Designing a Minibinder for a CheW-like Domain

The surface this binder covers is a patch of strands and neighbouring loops on a CheW-like domain-containing protein from Betaproteobacteria. The binder, 69 residues long, meets it with its second and third helices and the loop between them. Every structure and binding outcome here is computed, and none is measured.

Target sequence: MSKRVSLKQFQQDLSDRLQIATSQSTANSRLAIRVGTQNWLIDLAEISEVITPSPFASVPLTQTWFLGVTNIRGKLFSVIDLPGFAGQSNIQRNLDNRLLIVHPRFATNAALLIDQALGLRNINKMQAETGNDQSAWCSSTHRDDNGDIWHNLNMAALVTDPKFLAVGI

Starting binder: SPPTKEQLRKEALRQAKILLDLAKGLGDEKLIKMAEEQIKAYKNGEFTEPDIILLRVIVENLKREQRQQ

Structure prediction before any mutation:
Amino acid sequence: MSKRVSLKQFQQDLSDRLQIATSQSTANSRLAIRVGTQNWLIDLAEISEVITPSPFASVPLTQTWFLGVTNIRGKLFSVIDLPGFAGQSNIQRNLDNRLLIVHPRFATNAALLIDQALGLRNINKMQAETGNDQSAWCSSTHRDDNGDIWHNLNMAALVTDPKFLAVGI
Amino acid sequence: SPPTKEQLRKEALRQAKILLDLAKGLGDEKLIKMAEEQIKAYKNGEFTEPDIILLRVIVENLKREQRQQ
Repeated sequence: MSKRVSLKQFQQDLSDRLQIATSQSTANSRLAIRVGTQNWLIDLAEISEVITPSPFASVPLTQTWFLGVTNIRGKLFSVIDLPGFAGQSNIQRNLDNRLLIVHPRFATNAALLIDQALGLRNINKMQAETGNDQSAWCSSTHRDDNGDIWHNLNMAALVTDPKFLAVGI
Repeated sequence: SPPTKEQLRKEALRQAKILLDLAKGLGDEKLIKMAEEQIKAYKNGEFTEPDIILLRVIVENLKREQRQQ
């Protein structure tokens, strides 16, 4: 038994690949993620990193999908339960969960909690679907070779959604 | 005209100190630690405008919680 991949090693490998992709052309590469029961794709240029969730402080009188706040590299970030924000149940915490750090160019300090990072996908190897209903921050829908449906996330639409900005109850 | 960087730093520090006081009053050790980290960063000029916006939301919610107790 000589081959094994630790969770820490997997996280580092994914983070390294994201840094390489954002420094080079990434037009067709997407980060594949699980958001509750749905599969989503995110442009690598829209994320600065993927990290393991650290403890965060809850804030009273906020929406259930607003999990709280944390410090990441000296900056204050909101922590958003992405399935909960999308109208699904909040994530039940486990070792597969990740935080996606929204790229600073969107002028928001937000970290998105997701069920799982599923690695990289090439969107050119998927077939665009037509006629599907889309949420406000779903820019397109694609089908892979296994018949699985993937929603392409529009980060600009997500972070400017009025719901995303109104965290208090 | 837009606020200067020094005006933003002063506002960030002001909000973080209010957060620290409120967090201490609630006995919330996670918020206390976070407020202390932010004060240290802001004294070194390490802040952004989104930090200030988020701080104001936190402070307002903690004030609302305190009023309900």

Each design is compared with the parent, the best design so far, and its edits are kept only if it takes the parent's place. Edits always name binder residues.

What happens to binding in the R64→Q + E65→D variant? On helix 3, R64 touches target L61 and hydrogen-bonds to the backbone of target I169, while E65 rests against target P60. Predicted binding goes down sharply. Q64 loses the bond and only grazes L61, though D65 touches both P60 and L61. Shorter reach may be the problem, but the two edits cannot be separated.

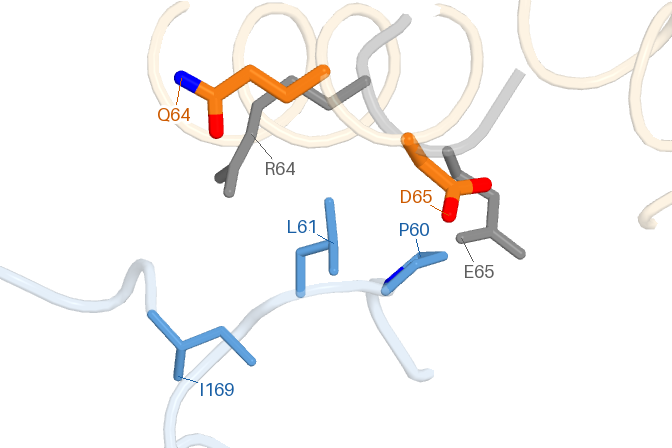
R64→Q + E65→D beside target P60, L61 and I169, with old side chains gray, new ones orange and target residues blue, as in all the close-ups. Dashes in these pictures mark polar contacts in a single prediction; some don't hold up in repeat predictions, and the text doesn't count them.

Does N61→F weaken or strengthen the grip? Binder N61, on helix 3, touches target V59 and hydrogen-bonds to the backbone of target P60 and L61. The modelled grip weakens greatly. The ring meets target L61 and T62 but cannot make those bonds, and the bonds from binder T48 to target N109 and binder R64 to target I169 also vanish. In this parent, the new packing apparently cannot repay the losses.

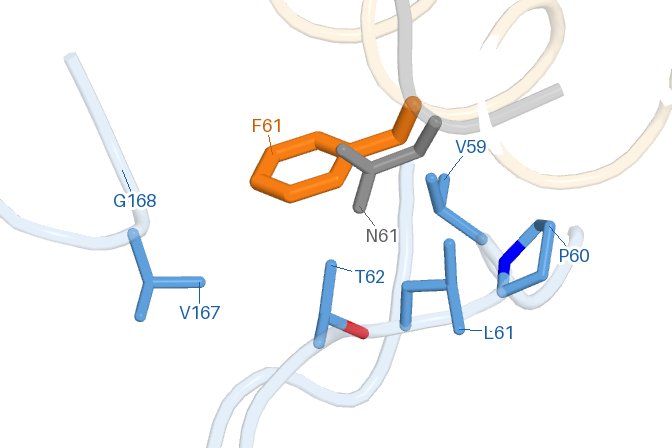
N61→F with target V59, P60, L61, T62, V167 and G168.

How would binding shift with Q38→A + Q68→V? Q38, on helix 2, hydrogen-bonds to target N71 and touches target L76; Q68, at the end of helix 3, touches target L61. It is predicted to weaken a great deal. A38 merely brushes target N71 and G74, V68 has no lasting contact, and binder T48 loses its bond. Both replacements are probably too short, though their shares of the loss are unknown.

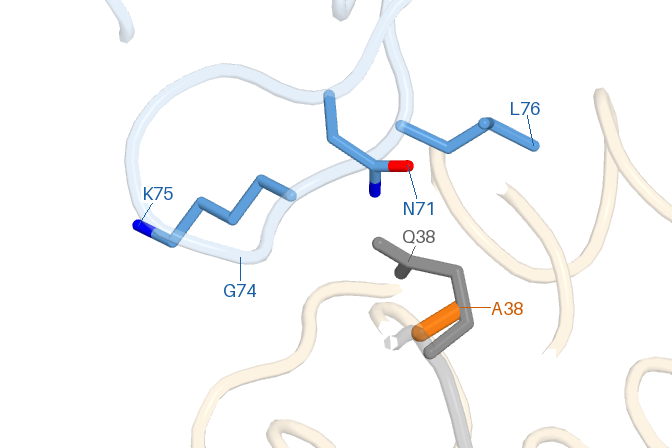
Q38→A with target N71, G74, K75 and L76.

Up, down or flat: how does L55→V affect binding? L55, on helix 3, lies against target L76. Down, in the prediction. V55 hardly reaches L76, and the T48 bond is lost again. Valine is still hydrophobic, but being one carbon shorter it probably leaves a gap.

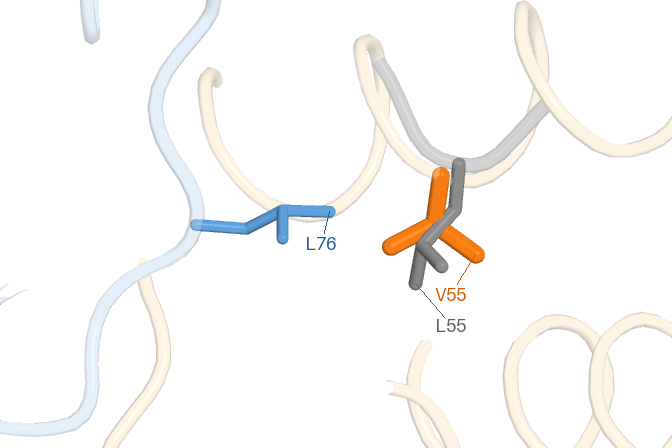
L55→V with target L76.

Where does M34→F land relative to the parent? From helix 2, M34 covers V69, T70 and L76 on the target's strands. It is computed to land far below. The binder has no reliable placement, so there are no new contacts to read. A rigid ring may be too bulky for the space that flexible methionine fills.

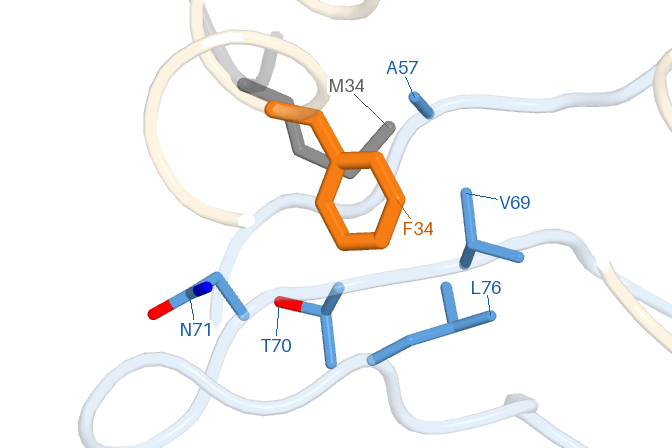
M34→F with target A57, V69, T70, N71 and L76.

How would you characterise the outcome of P50→I? P50, early in helix 3, sits against the target loop of A107, T108 and N109. Predicted binding is severely impaired, and the binder's position is again uncertain. Proline is compact and suits the first turn of a helix, so branched isoleucine may spoil either the fit or the local backbone shape.

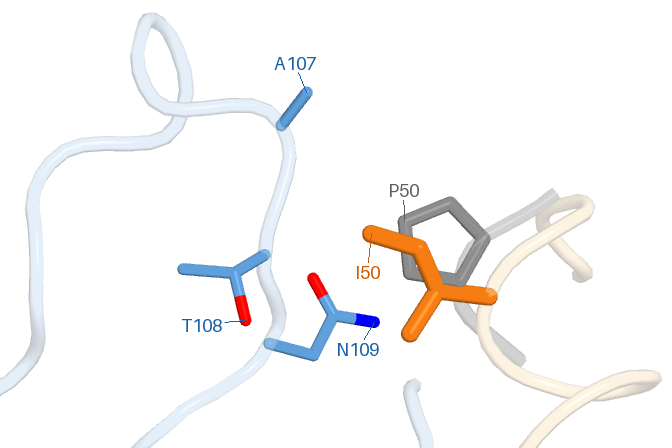
P50→I with target A107, T108 and N109.

What happens to binding with K30→E? K30, on helix 2, touches A57 in a target loop. It is expected to fall steeply. Yet E30 still touches A57. The edit reverses a charge, but the contacts do not explain the loss.

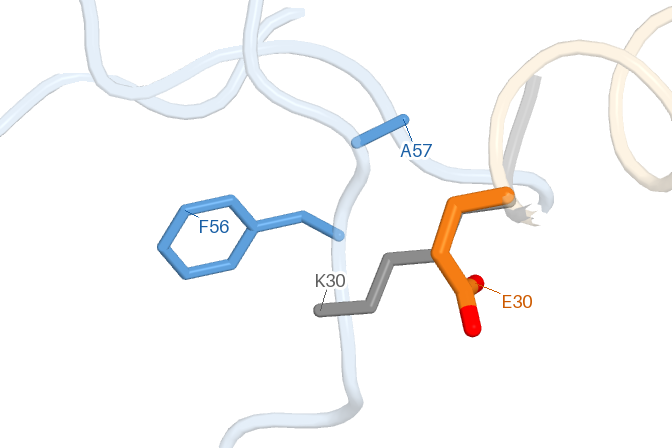
K30→E with target F56 and A57.

Does L55→Y loosen or tighten the grip? Once more, the leucine being replaced rests on target L76. The predicted grip is much looser. Y55 keeps that contact, but binder D51 loses its hydrogen bond to the L76 backbone and binder P50 leaves target N109. The ring probably pushes the start of helix 3 out of place. With valine also worse, leucine looks the best-fitting size of the three.

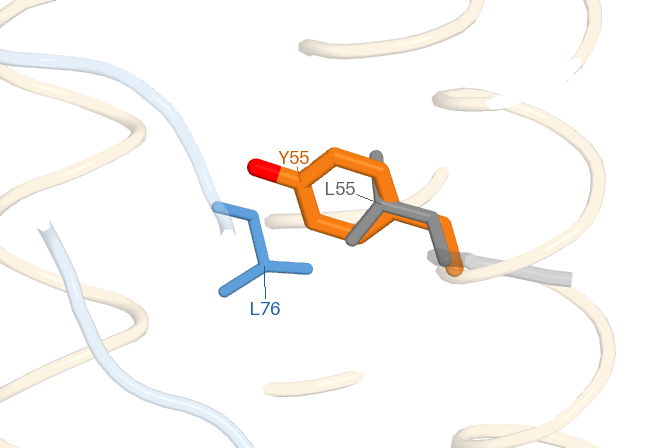
L55→Y with target L76.

How would binding shift if the binder took on E65→Y? E65, late in helix 3, touches only target P60. It is predicted to strengthen, and this design becomes the parent. Y65 lies against both target P60 and L61. Aromatic rings stack well on proline, and this broad face probably covers the nonpolar loop better than a charged carboxylate can.

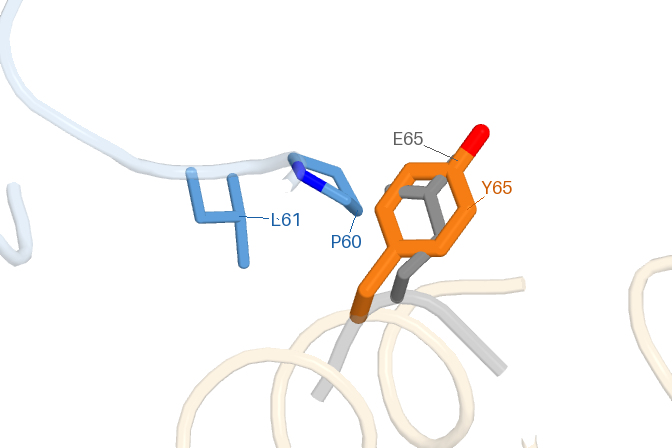
E65→Y with target P60 and L61.

Is binding up, down or flat with L54→F + Q68→F? In the new parent, L54 on helix 3 nestles among target F66, V69, L76, F77 and S78, and Q68 touches target L61. Far down, by computation. F54 keeps the same neighbours, while F68 makes no stable contact. Binder T48 and P50 lose their links to target N109, and D51 loses its bond to the target L76 backbone. Crowding at 54 could explain this, but neither edit is tested alone.

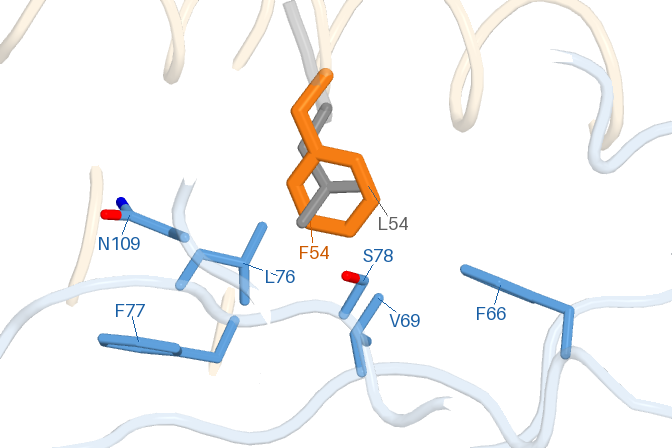
L54→F with target F66, V69, L76, F77, S78 and N109.

Where does M34→I + N61→F land against the parent? M34 covers target V69, T70 and L76, and binder N61 bonds to the backbone of target P60 and L61. It lands above in predicted binding, and both edits join Y65 in the new parent. I34 touches only V69, while F61 spreads across target V59, L61, T62, V167 and G168. Binder E37 gains target N71 and D51 gains target K75, although the T48 and R64 hydrogen bonds go.

Recall that N61→F alone was strongly unfavourable in the starting binder. With I34 and Y65 present, the helices may settle differently and let the ring reach more nonpolar surface. Neither new edit can take the credit alone.

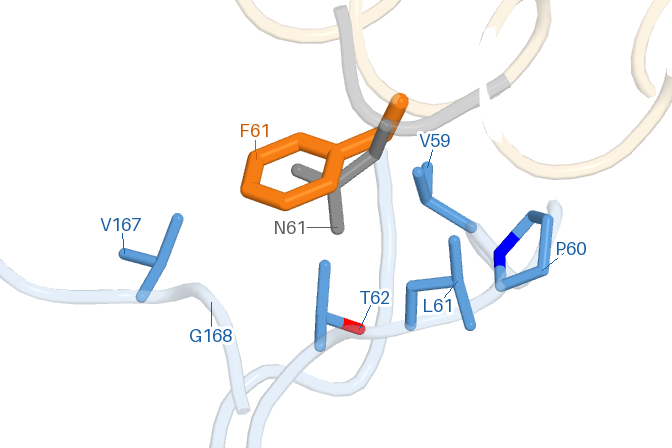
N61→F with target V59, P60, L61, T62, V167 and G168.

How would you describe the outcome of V57→E + I58→W? On helix 3, V57 just grazes target V167, and I58 sits against target V59 and V69. Modelled binding is heavily impaired, with no dependable arrangement of the complex. A charge beside nonpolar surface and a large ring in a snug space are both plausible causes.

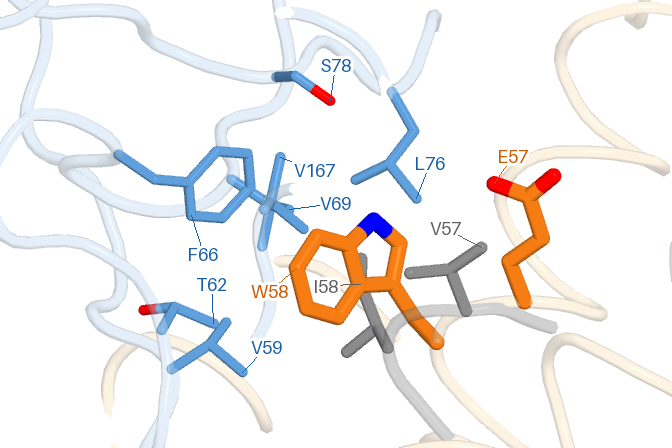
V57→E + I58→W with target V59, T62, F66, V69, L76, S78 and V167.

What happens to binding in the P50→S variant? The proline still lies against target A107, T108 and N109. Predicted binding goes down. S50 hydrogen-bonds to the A107 backbone and touches N109, but leaves T108. The new bond apparently does not make up for proline's shape and rigidity.

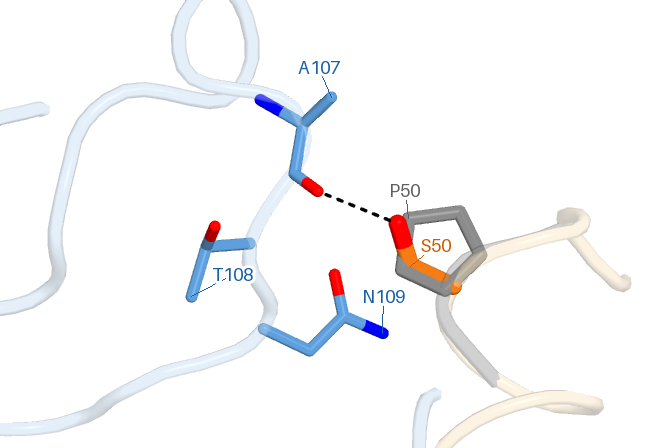
P50→S with target A107, T108 and N109.

Does K30→E weaken or strengthen the grip of the current parent? K30 touches target A57, as before. Neither: the computed grip is essentially unchanged, and the parent stays. E30 keeps A57, while binder P50 loses target T108. The contacts do not reveal why an edit so costly in the starting binder is tolerated here.

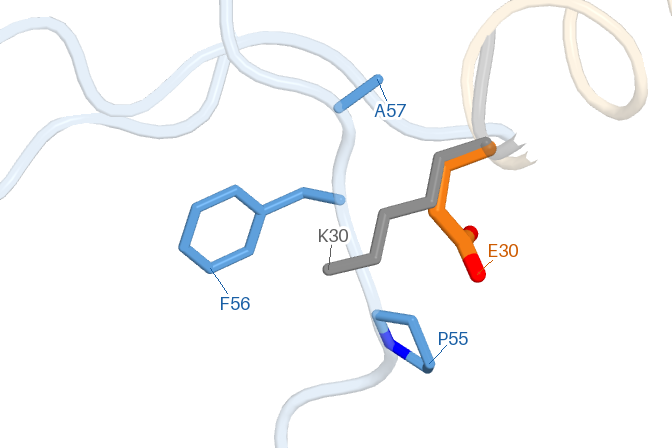
K30→E with target P55, F56 and A57.

How would binding shift with L54→F + F61→S? L54 now touches target V69, L76, F77 and S78, and F61 spans target V59, L61, T62, V167 and G168. It is expected to weaken greatly. F54 gains target F66 but loses L76 and F77, and S61 only skims its surroundings. Binder P50 leaves target A107 and N109, and D51 leaves target K75. Too much bulk at one position and too little at the other may both contribute.

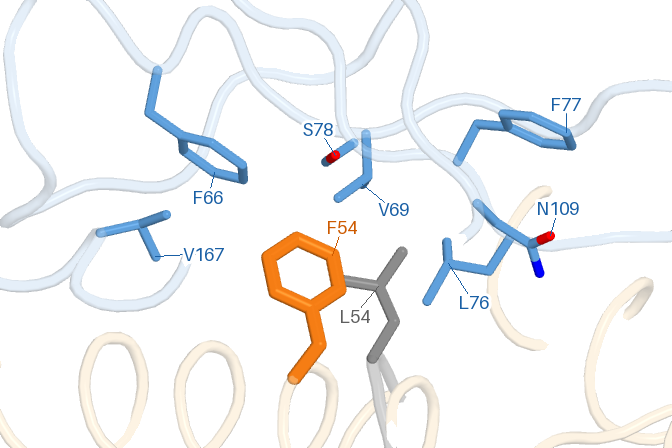
L54→F with target F66, V69, L76, F77, S78, N109 and V167.

Up, down or flat for P50→Q + F61→M? P50 meets the target's A107 to N109 loop, and F61 bridges the loops carrying target L61 and V167. The prediction is down. Q50 bonds to the A107 backbone but touches nothing else in that loop, and M61 reaches only target V59 and L61. Binder D51 also loses target K75, and Y65 loses target L61. Thinner coverage at both ends of the helix is a likely cause.

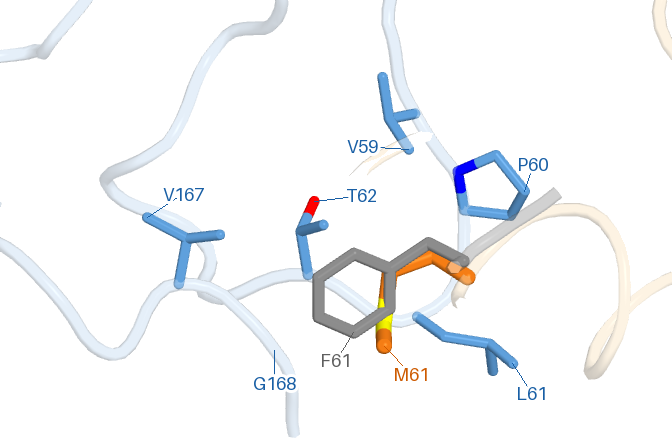
F61→M with target V59, P60, L61, T62, V167 and G168.

Where does K30→I + F61→N land relative to the parent? K30 touches target A57, and F61 holds its broad patch from target V59 to G168. It is predicted to be on par, so the parent stays. I30 touches target F56 as well as A57. N61 restores the backbone bonds to target P60 and L61, and binder R64 regains its bond to target I169, though D51 loses target K75. Hydrogen bonds may substitute for the ring's packing, but I30 could also be compensating.

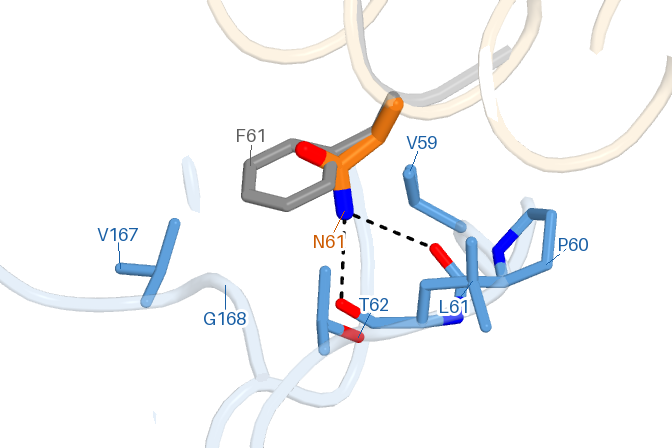
F61→N with target V59, P60, L61, T62, V167 and G168.

How would you characterise F61→Y + L62→K? F61 sits between target loops, and its helix 3 neighbour L62 rests on target P60. Predicted binding is greatly impaired, and the binder cannot be placed with any certainty. Both edits bring polar groups to largely nonpolar contacts, and either the hydroxyl or the charge could be hard to bury.

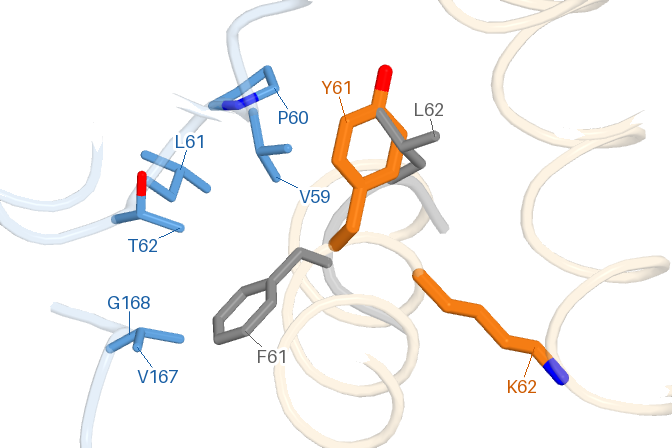
F61→Y + L62→K with target V59, P60, L61, T62, V167 and G168.

What happens to binding with Y65→I? The tyrosine covers target P60 and L61. Computed binding drops sharply. I65 touches both residues, but binder F61 loses target V167. Aspartate at 65 also touched both, so reaching them seems insufficient. The ring's breadth probably matters, and it may help position F61.

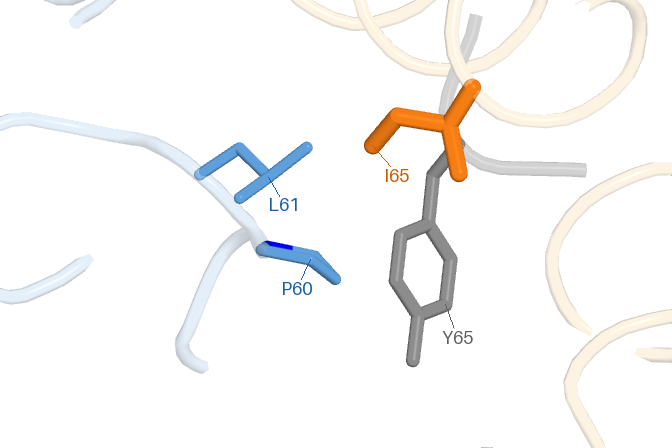
Y65→I with target P60 and L61.

The best design overall carries M34→I + N61→F + E65→Y. It is predicted to bind far better than the starting binder, with a confidently modelled interface.

Final binder: SPPTKEQLRKEALRQAKILLDLAKGLGDEKLIKIAEEQIKAYKNGEFTEPDIILLRVIVEFLKRYQRQQ

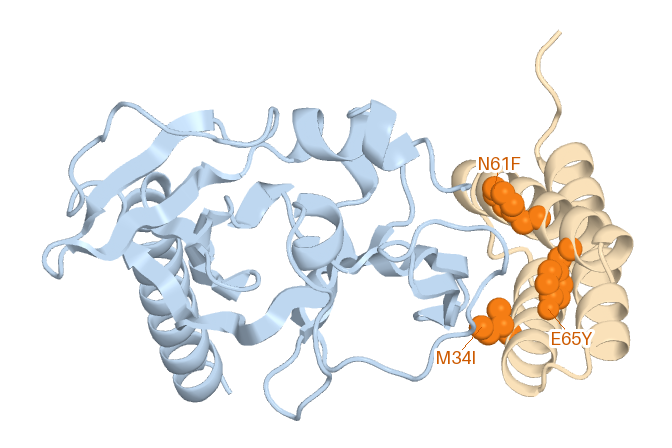
The whole final complex, with the target pale blue, the binder pale orange and the side chains that differ from the start as orange spheres.

So what does this target want? Over its strands, around V69 and L76, the predictions favor medium-sized aliphatic side chains: binder I34, L54, L55 and I58. Every design placing an aromatic ring at one of these positions is predicted to be much worse, though only 34 and 55 are tested alone. Shrinking L55 is also unfavourable. Nearby, the predictions favor proline at binder 50 against target A107 to N109, and the best design keeps the hydrogen bonds from binder Q38 to target N71 and binder D51 to target N109.

At the target's P60 and L61 loop, the predictions favor a broad ring at binder 65, where tyrosine gives the only gain traceable to a single edit, with nonpolar L62 retained beside it. Binder 61 can offer phenylalanine for packing or asparagine for backbone hydrogen bonds, depending on the rest of the sequence, while designs with serine, methionine or tyrosine there fare worse, always alongside another edit. Binder 30 appears tolerant only in the later parent. Avoid crowding the strands, replacing P50 or adding charge to the nonpolar contacts of helix 3, and do not assume that an edit's predicted effect carries over from one parent to another.